Mutating a nanobody against a Clostridium integrase

The target is an integrase from Clostridium, possibly a single domain of it. The site considered here lies toward the C-terminal end of the sequence and takes in helical segments, a short strand and the adjoining loops.

Target sequence: MPIVIGKEKDDDDRLYVTFNYTHDRVERIKRIEGHKWNAIKKHWSIPNNREAIDKIVLTFYDEEVMLDASLI

Starting nanobody (VHH) sequence: QVQLQESGGGLVQAGGSLKLSCTASGLTISDYNMGWFRQIARKKREFVASIFNFLGRTNYLDSVKGRFIISRDDAKNTLYLQMNSLKPEDTAVYYCAAQGEYILSPRVESFAYWGQGTQVTVSS

The two are predicted to dock like this:
């Protein structure tokens, strides 16, 4: 199952990041500066900027990373 | 019908330069992530460079960083690869390729559309 990045509803400065849980994926998402766990929506979020997106692509280099339609 | 057509390949001496072009029809390159791949005889195609629609991101194979520059001209629907300081190991068939904008992966299997390739030969 891929890593999916989409627009955080009601917060233009954040992107959500979703994936099926593995310990490794959680350790990797934590490498993103500004990562947060959204306990209400039950997903990870990262800053909506080039640096965070670049880090996602580099950190998950061996996985499929996809954009949700909300970002298009 | 989608077609990607490469041009600009040829024979060049080591240290020289070439500029490859890829003209697209049946798709608008500004709606796709575009890339260049190369294949040395009897080996797997390897990633060379990409330009992603999302945030205009470019990525390069480490061995070509600083020597190759990917760019595109949306008005001409054409992708380019400027290849400088060419080395004999750059000898390969170079392919233009496209993937959907929803994908952020430079992996070969993520690209759906391919050109026929253009030969680049670098002599010492």
């Amino acid at each position: 199952m891929p890593i999916v990045i989409g627009k955080e509803k009601d917060d233009d400065d954040r992107l959500y990041v979703t994936f099926n849980y593995t310990h490794d994926r959680v350790e990797r998402i934590k490498r993103i500066e500004g990562h947060k766990w959204n306990a209400i929506k039950k997903h990870w979020s990262i800053p909506n900027n080039r640096e965070a997106i670049d880090k996602i692509v580099l950190t998950f280099y061996d996985e499929e990373v996809m954009l949700d339609a909300s970002l298009i | 019908q989608v077609q990607l057509q490469e041009s600009g390949g040829g024979l060049v001496q080591a240290g020289g330069s070439l500029k490859l072009s890829c003209t697209a029809s049946g798709l608008t390159i500004s709606d796709y992530n575009m890339g260049w791949f190369r294949q040395i005889a009897r080996k797997k195609r390897e990633f060379v460079a990409s330009i992603f629609n999302f945030l205009g991101r470019t990525n390069y194979l480490d061995s070509v960083k600083g020597r190759f520059i990917i760019s595109r001209d949306d008005a001409k629907n054409t992708l380019y690869l400027q290849m400088n300081s060419l080395k004999p190991e750059d000898t390969a068939v170079y392919y233009c390729a496209a993937q959907g904008e929803y994908i952020l992966s430079p992996r070969v299997e993520s690209f759906a559309y391919w050109g026929q390739g253009t030969q680049v030969t670098v002599s010492s």

All structures here are computed, and each change in binding comes from how a structure prediction model scores the variant's interface, with nothing measured. Residues are numbered sequentially along each chain, without an antibody numbering scheme. Every mutation is in the nanobody and is made on the parent, the best design so far.

1. What does L55T, in CDR2, do to the starting design? Result: Predicted affinity decreases. Neither the starting nanobody nor the mutant can be placed on the target with confidence, so contacts cannot explain the difference. The starting design remains the parent.

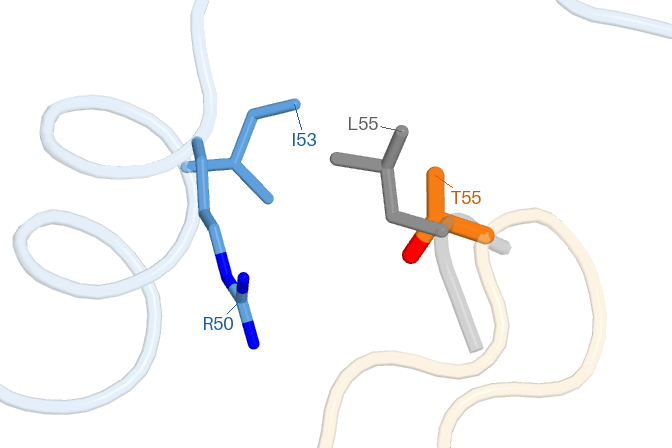
L55T is shown near target R50 and I53, with the old side chain in gray, the new one in orange and target residues in blue. The close-ups each come from a single predicted structure, whose polar contacts are dashed; the text goes by what most predictions agree on, which may be fewer bonds.

2. How does the design fare with R57K in CDR2 and Y102L in CDR3? Result: It is superior by the score and becomes the parent. A defined binding mode now appears. Binder K57 lies against target I53 and D54, forming a salt bridge with the aspartate. Binder L102 touches target L67, A69 and I72, and its backbone hydrogen-bonds to that of L67. Leucine plausibly suits this nonpolar patch, but neither mutation can be credited alone.

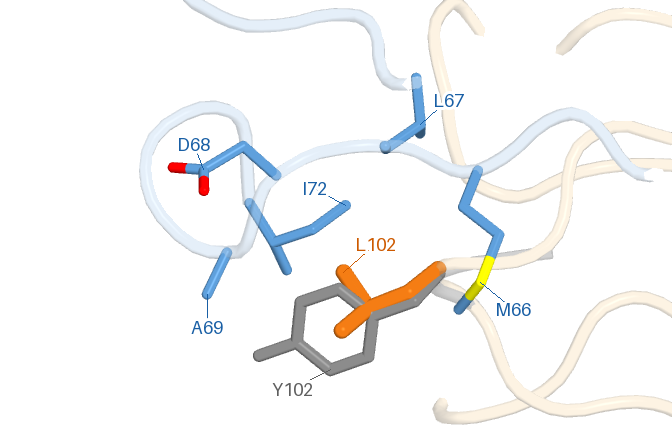
Y102L is shown with target M66, L67, D68, A69 and I72.

3. What happens when L55T is paired with E101P in CDR3? Result: Predicted affinity is lower, and neither mutation is kept. In the parent, binder L55 rests on target I53 and makes a backbone hydrogen bond to target R50, while binder E101 contacts target I72. The mutant has no reliable placement. Threonine offers less nonpolar surface and proline restricts the backbone, so either could contribute.

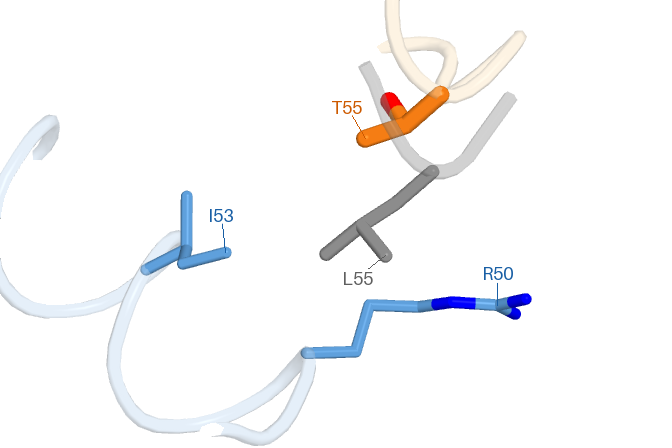
L55T is drawn beside target R50 and I53.

4. How does F54D, in CDR2, compare with the parent? Result: It is far inferior by the score. Binder F54 sits against target I53, L67 and L71, and with aspartate the model no longer settles on a binding mode. These aliphatic residues offer a carboxylate no partner, so trading the ring for a charge probably costs both packing and solvation.

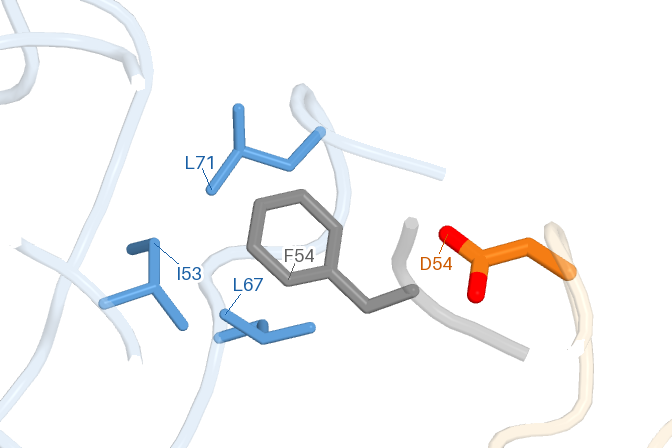
F54D is laid onto the parent's pose, with target I53, L67 and L71.

5. What does L55T do by itself on the present parent? Result: Predicted affinity decreases. The parent's L55 contacts target I53, whereas the threonine variant's position on the target is uncertain. The shorter, more polar side chain may cover the isoleucine poorly. L55T is thus harmful without E101P, whose own effect remains unknown.

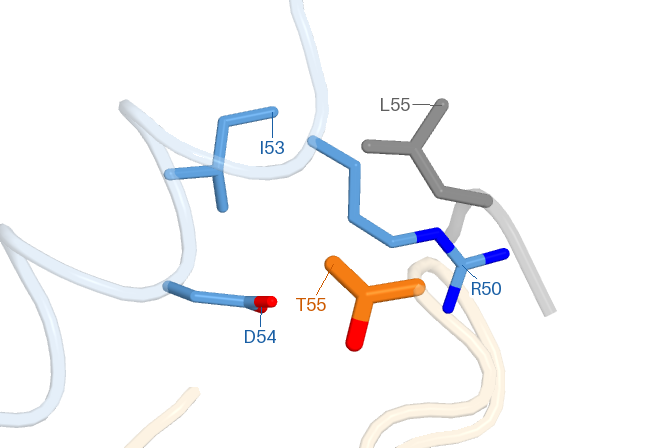
L55T appears with target R50, I53 and D54.

6. What is the effect of L104W, in CDR3? Result: Predicted affinity is much lower. Binder L104 nestles among target V57, V65 and L67, and its backbone hydrogen-bonds to that of V65. With tryptophan, no dependable complex emerges. The indole may be too bulky to fit between helix and strand while the backbones stay paired.

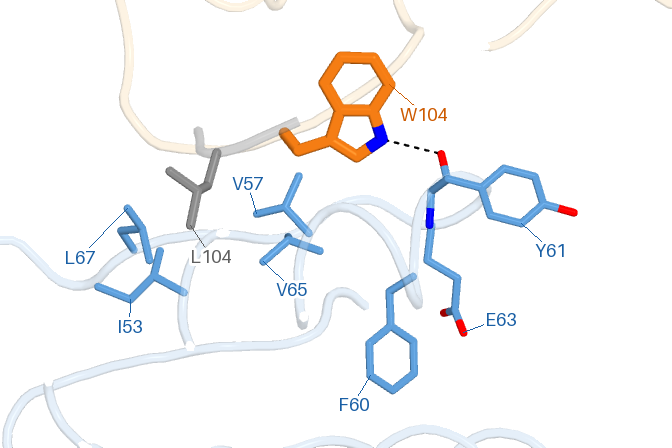
L104W is shown among target residues including V57, F60, Y61, V65 and L67.

7. And what of L104A, at the same position? Result: The design is far inferior by the score, so L104 stays. Its placement on the target is also unresolved. Alanine could in principle keep the backbone hydrogen bond, but a methyl group probably cannot fill the space that leucine occupies against target V57, V65 and L67.

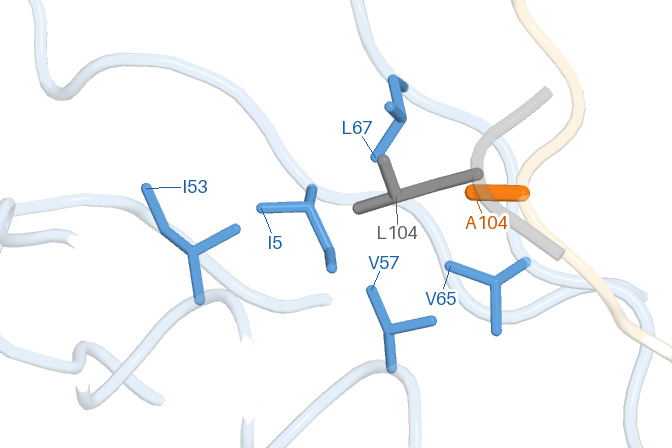
L104A is drawn with target I5, I53, V57, V65 and L67.

8. How does the design respond to L55I? Result: Predicted affinity decreases sharply. Leucine's contacts with target I53 and R50 give way to an uncertain complex. Isoleucine is as large and as nonpolar as leucine but branches nearer the backbone, which suggests that shape matters here. The contacts do not explain why it fares worse than threonine.

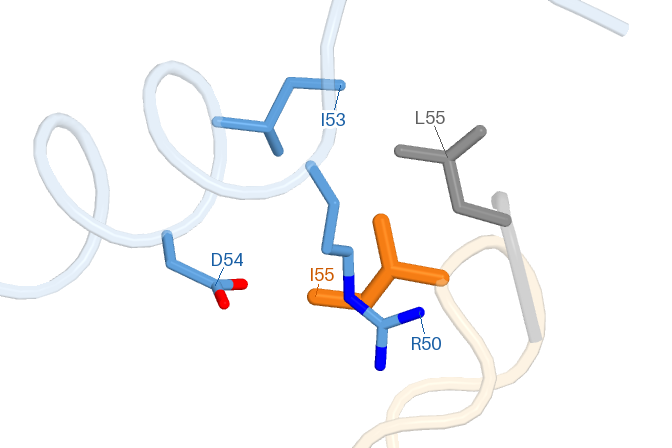
L55I is shown near target R50, I53 and D54.

9. What follows from L55A? Result: Predicted affinity is lower, and the parent keeps L55. The model cannot place this variant confidently either. Alanine is probably too short to reach target I53 as leucine does. The loss is milder than with isoleucine, so a poorly shaped side chain may cost more here than a small one.

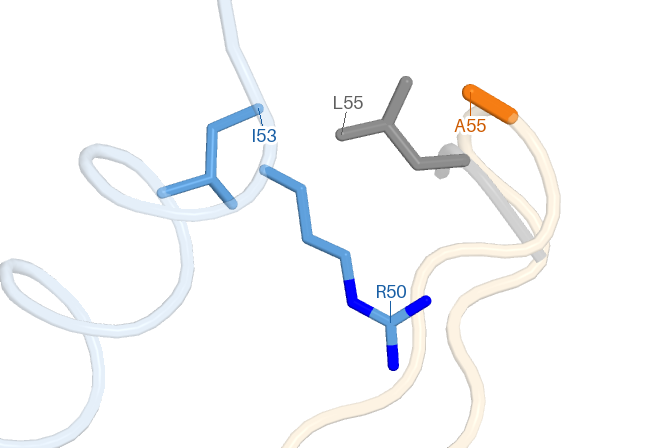
L55A appears beside target R50 and I53.

10. What does P106F do in CDR3? Result: Predicted affinity is much higher, and this design becomes the parent. Proline touches only target V57, while phenylalanine reaches both V57 and Y61. The ring likely helps by covering more nonpolar surface beside the tyrosine. Elsewhere, binder L55 gains packing against target R50, as do binder I103 and S105 against target E64. Binder K57 and L104 lose contact with target I53 and V57, respectively, and S105 gives up a hydrogen bond to the target's V65 backbone.

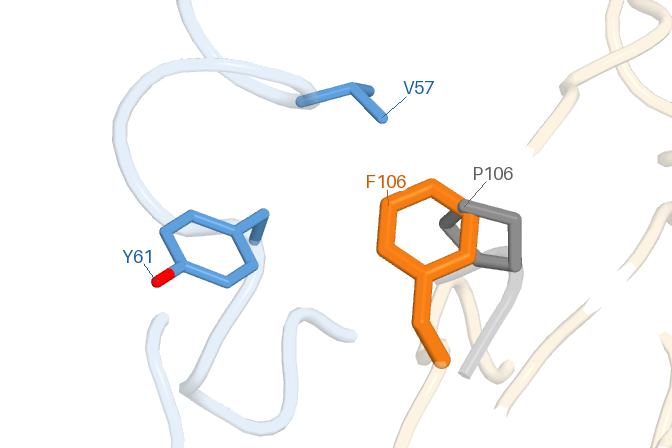
P106F is shown with target V57 and Y61.

11. How do S105G and F106L act together in CDR3? Result: The design is far inferior by the score. In the parent, S105 lies against target E64 and F106 against target V57 and Y61, but the double mutant has no clear binding mode. Glycine may loosen the loop, and leucine may not match the ring's coverage. Their effects cannot be separated.

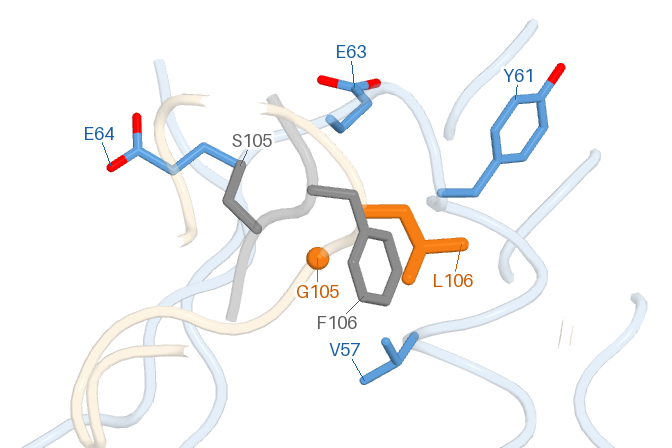
S105G and F106L are drawn with target V57, Y61, E63 and E64.

12. What comes of R107K, in CDR3? Result: Predicted affinity decreases. Arginine lies along target D62 and E63, whereas lysine only grazes D62, E63 and E64. Binder S110 also loses its hydrogen bond to target E64. Since the positive charge is preserved, arginine's reach and broad guanidinium group seem to be what suit this acidic loop.

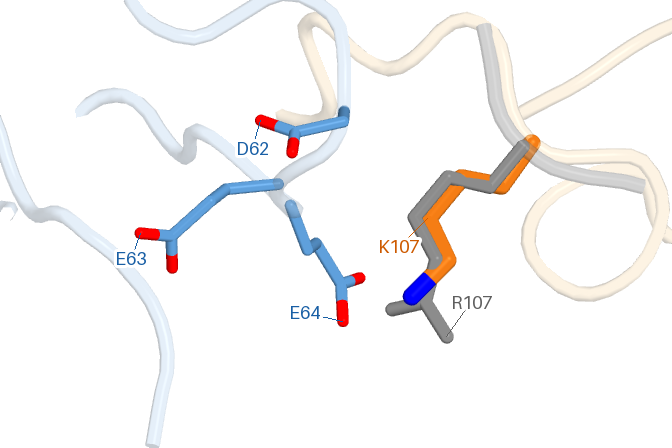
R107K is shown beside target D62, E63 and E64.

13. Where does F106E leave the design? Result: Its predicted affinity is much lower. The parent's ring covers target V57 and Y61, and with glutamate the nanobody cannot be positioned reliably. A carboxylate is probably a poor match for that largely nonpolar surface, and the target's nearby acidic loop may also repel it.

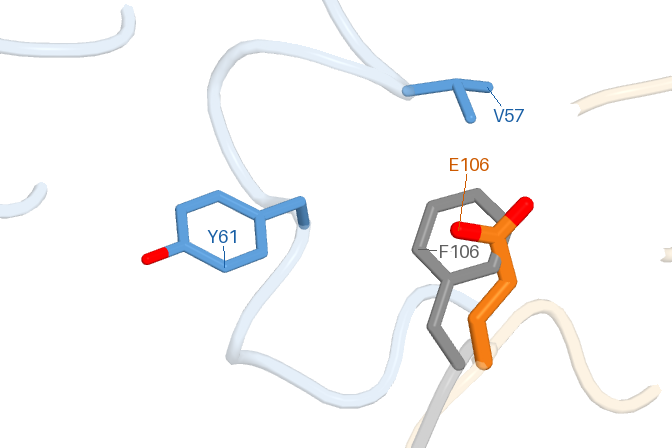
F106E is laid onto the parent's pose, with target V57 and Y61.

14. What happens with L104F and F106N combined? Result: Predicted affinity decreases greatly, and the parent stands. Binder F104 retains leucine's contacts with target V65 and L67, including the backbone hydrogen bond. Binder N106, however, loses target V57 and only brushes Y61. In CDR2, F54 and L55 leave target I53, and L55 gains target V57 as K57 loses it. The contacts point toward the missing ring at 106, although L104F may share responsibility.

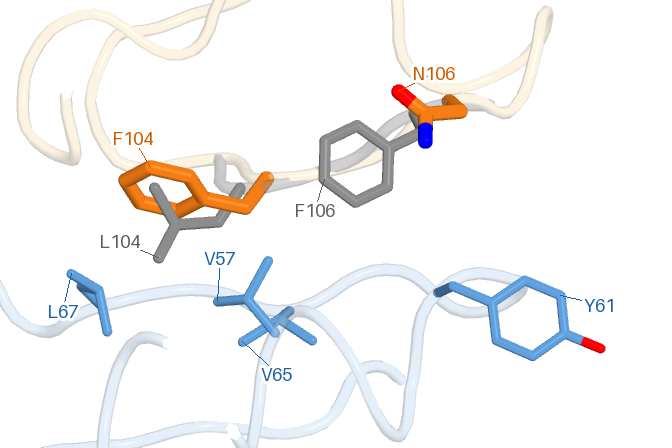
L104F and F106N appear with target V57, Y61, V65 and L67.

15. How does G56E, in CDR2, compare with the parent? Result: It is superior by the score and is carried forward. Glycine makes no consistent contact, while glutamate forms a salt bridge with target R50, the likely source of the gain. Binder L104 also regains target V57, while binder F54 loses target I53 and binder K57 loses target V57.

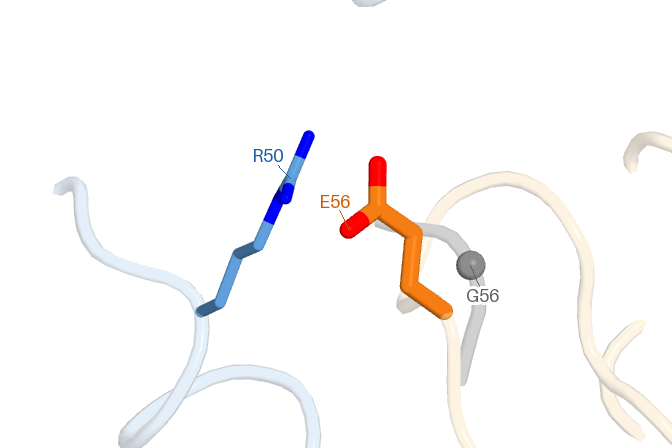
G56E is shown with target R50.

16. What is the effect of S105R together with R107K? Result: Predicted affinity is far lower. The parent's S105 and R107 lie along target D62, E63 and E64, and the mutant yields no trustworthy complex despite adding positive charge near these acids. R107K is already unfavorable alone on an earlier parent. Crowding by arginine at 105 may add to that, but S105R is not tested separately.

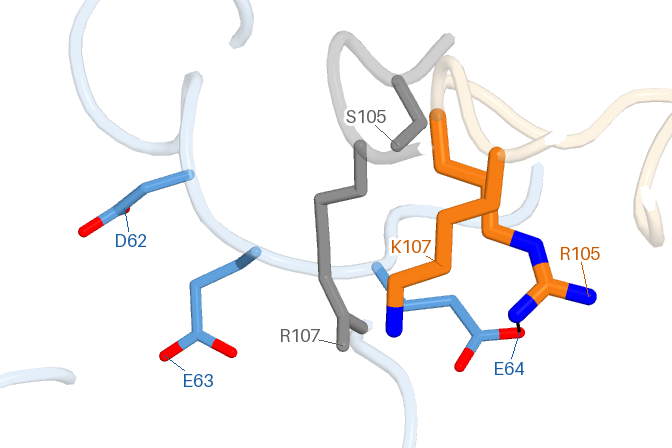
S105R and R107K are drawn near target D62, E63 and E64.

17. What does F52V do in CDR2? Result: The design is far inferior by the score. Phenylalanine reaches target V57, whereas valine makes no lasting contact. Binder F54 regains target I53, but the salt bridge from binder E56 to target R50 disappears, as do the contacts of binder I103 with target E64 and binder L104 with target V57. The ring therefore seems to help seat both loops.

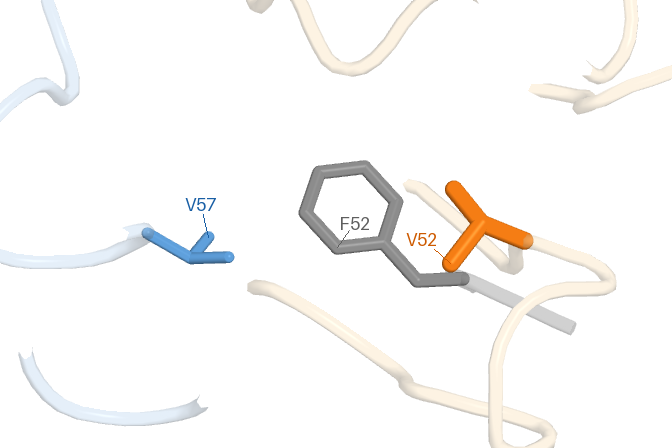
F52V is shown beside target V57.

18. How does the design fare with L104K? Result: Predicted affinity decreases steeply, and the mutation is not kept. Leucine fits against target V57, V65 and L67, while the lysine variant has no well-defined position. Lysine would bring a charged amine into this nonpolar cluster, probably at a high cost in lost hydration.

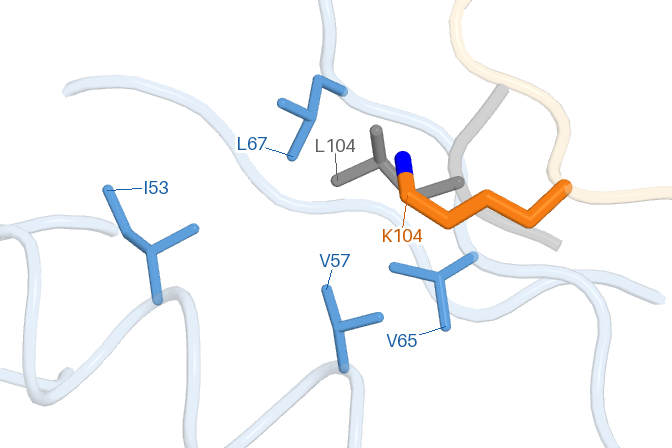
L104K appears with target I53, V57, V65 and L67.

The best design overall is design 15, which carries G56E, R57K, Y102L and P106F. Its predicted affinity is much higher than that of the starting nanobody, and its interface is modelled with confidence.

Final nanobody sequence: QVQLQESGGGLVQAGGSLKLSCTASGLTISDYNMGWFRQIARKKREFVASIFNFLEKTNYLDSVKGRFIISRDDAKNTLYLQMNSLKPEDTAVYYCAAQGELILSFRVESFAYWGQGTQVTVSS

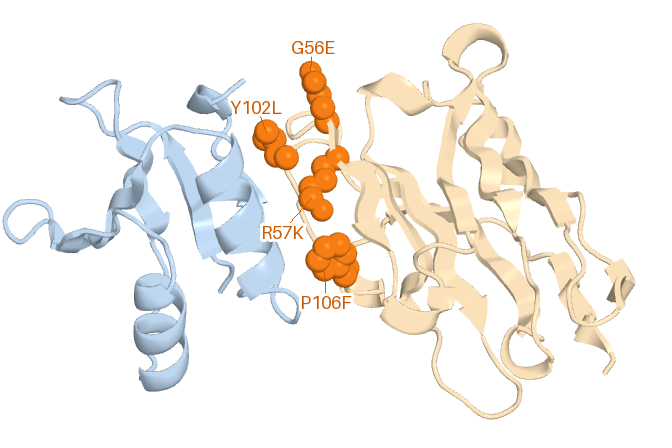
The whole final complex is shown with the target in pale blue, the binder in pale orange and the side chains that differ from the start as orange spheres.

Against this target, the predictions favor a well-fitted nonpolar center with polar partners at its edges. In CDR3, leucines at binder positions 102 and 104 pair their backbones with the target strand at L67 and V65 and cover the nonpolar surface around it, while phenylalanine at 106 spans target V57 and Y61. In CDR2, the favored residues are phenylalanine at 52 against target V57, phenylalanine at 54 against target L67 and I72, and leucine at 55 against target R50 and I53.

At the edges, the predictions favor glutamate at binder position 56 for target R50, and arginine over lysine at 107 for target D62 and E63. Binder K57 pairs with target D54, although its benefit is seen only together with L102, and binder S105 and S110 meet target E64. The changes to avoid are charged residues at the nonpolar positions (F54D, L104K, F106E), loss of the ring at 52, a much smaller or much larger side chain at 104, and a shortened or beta-branched one at 55.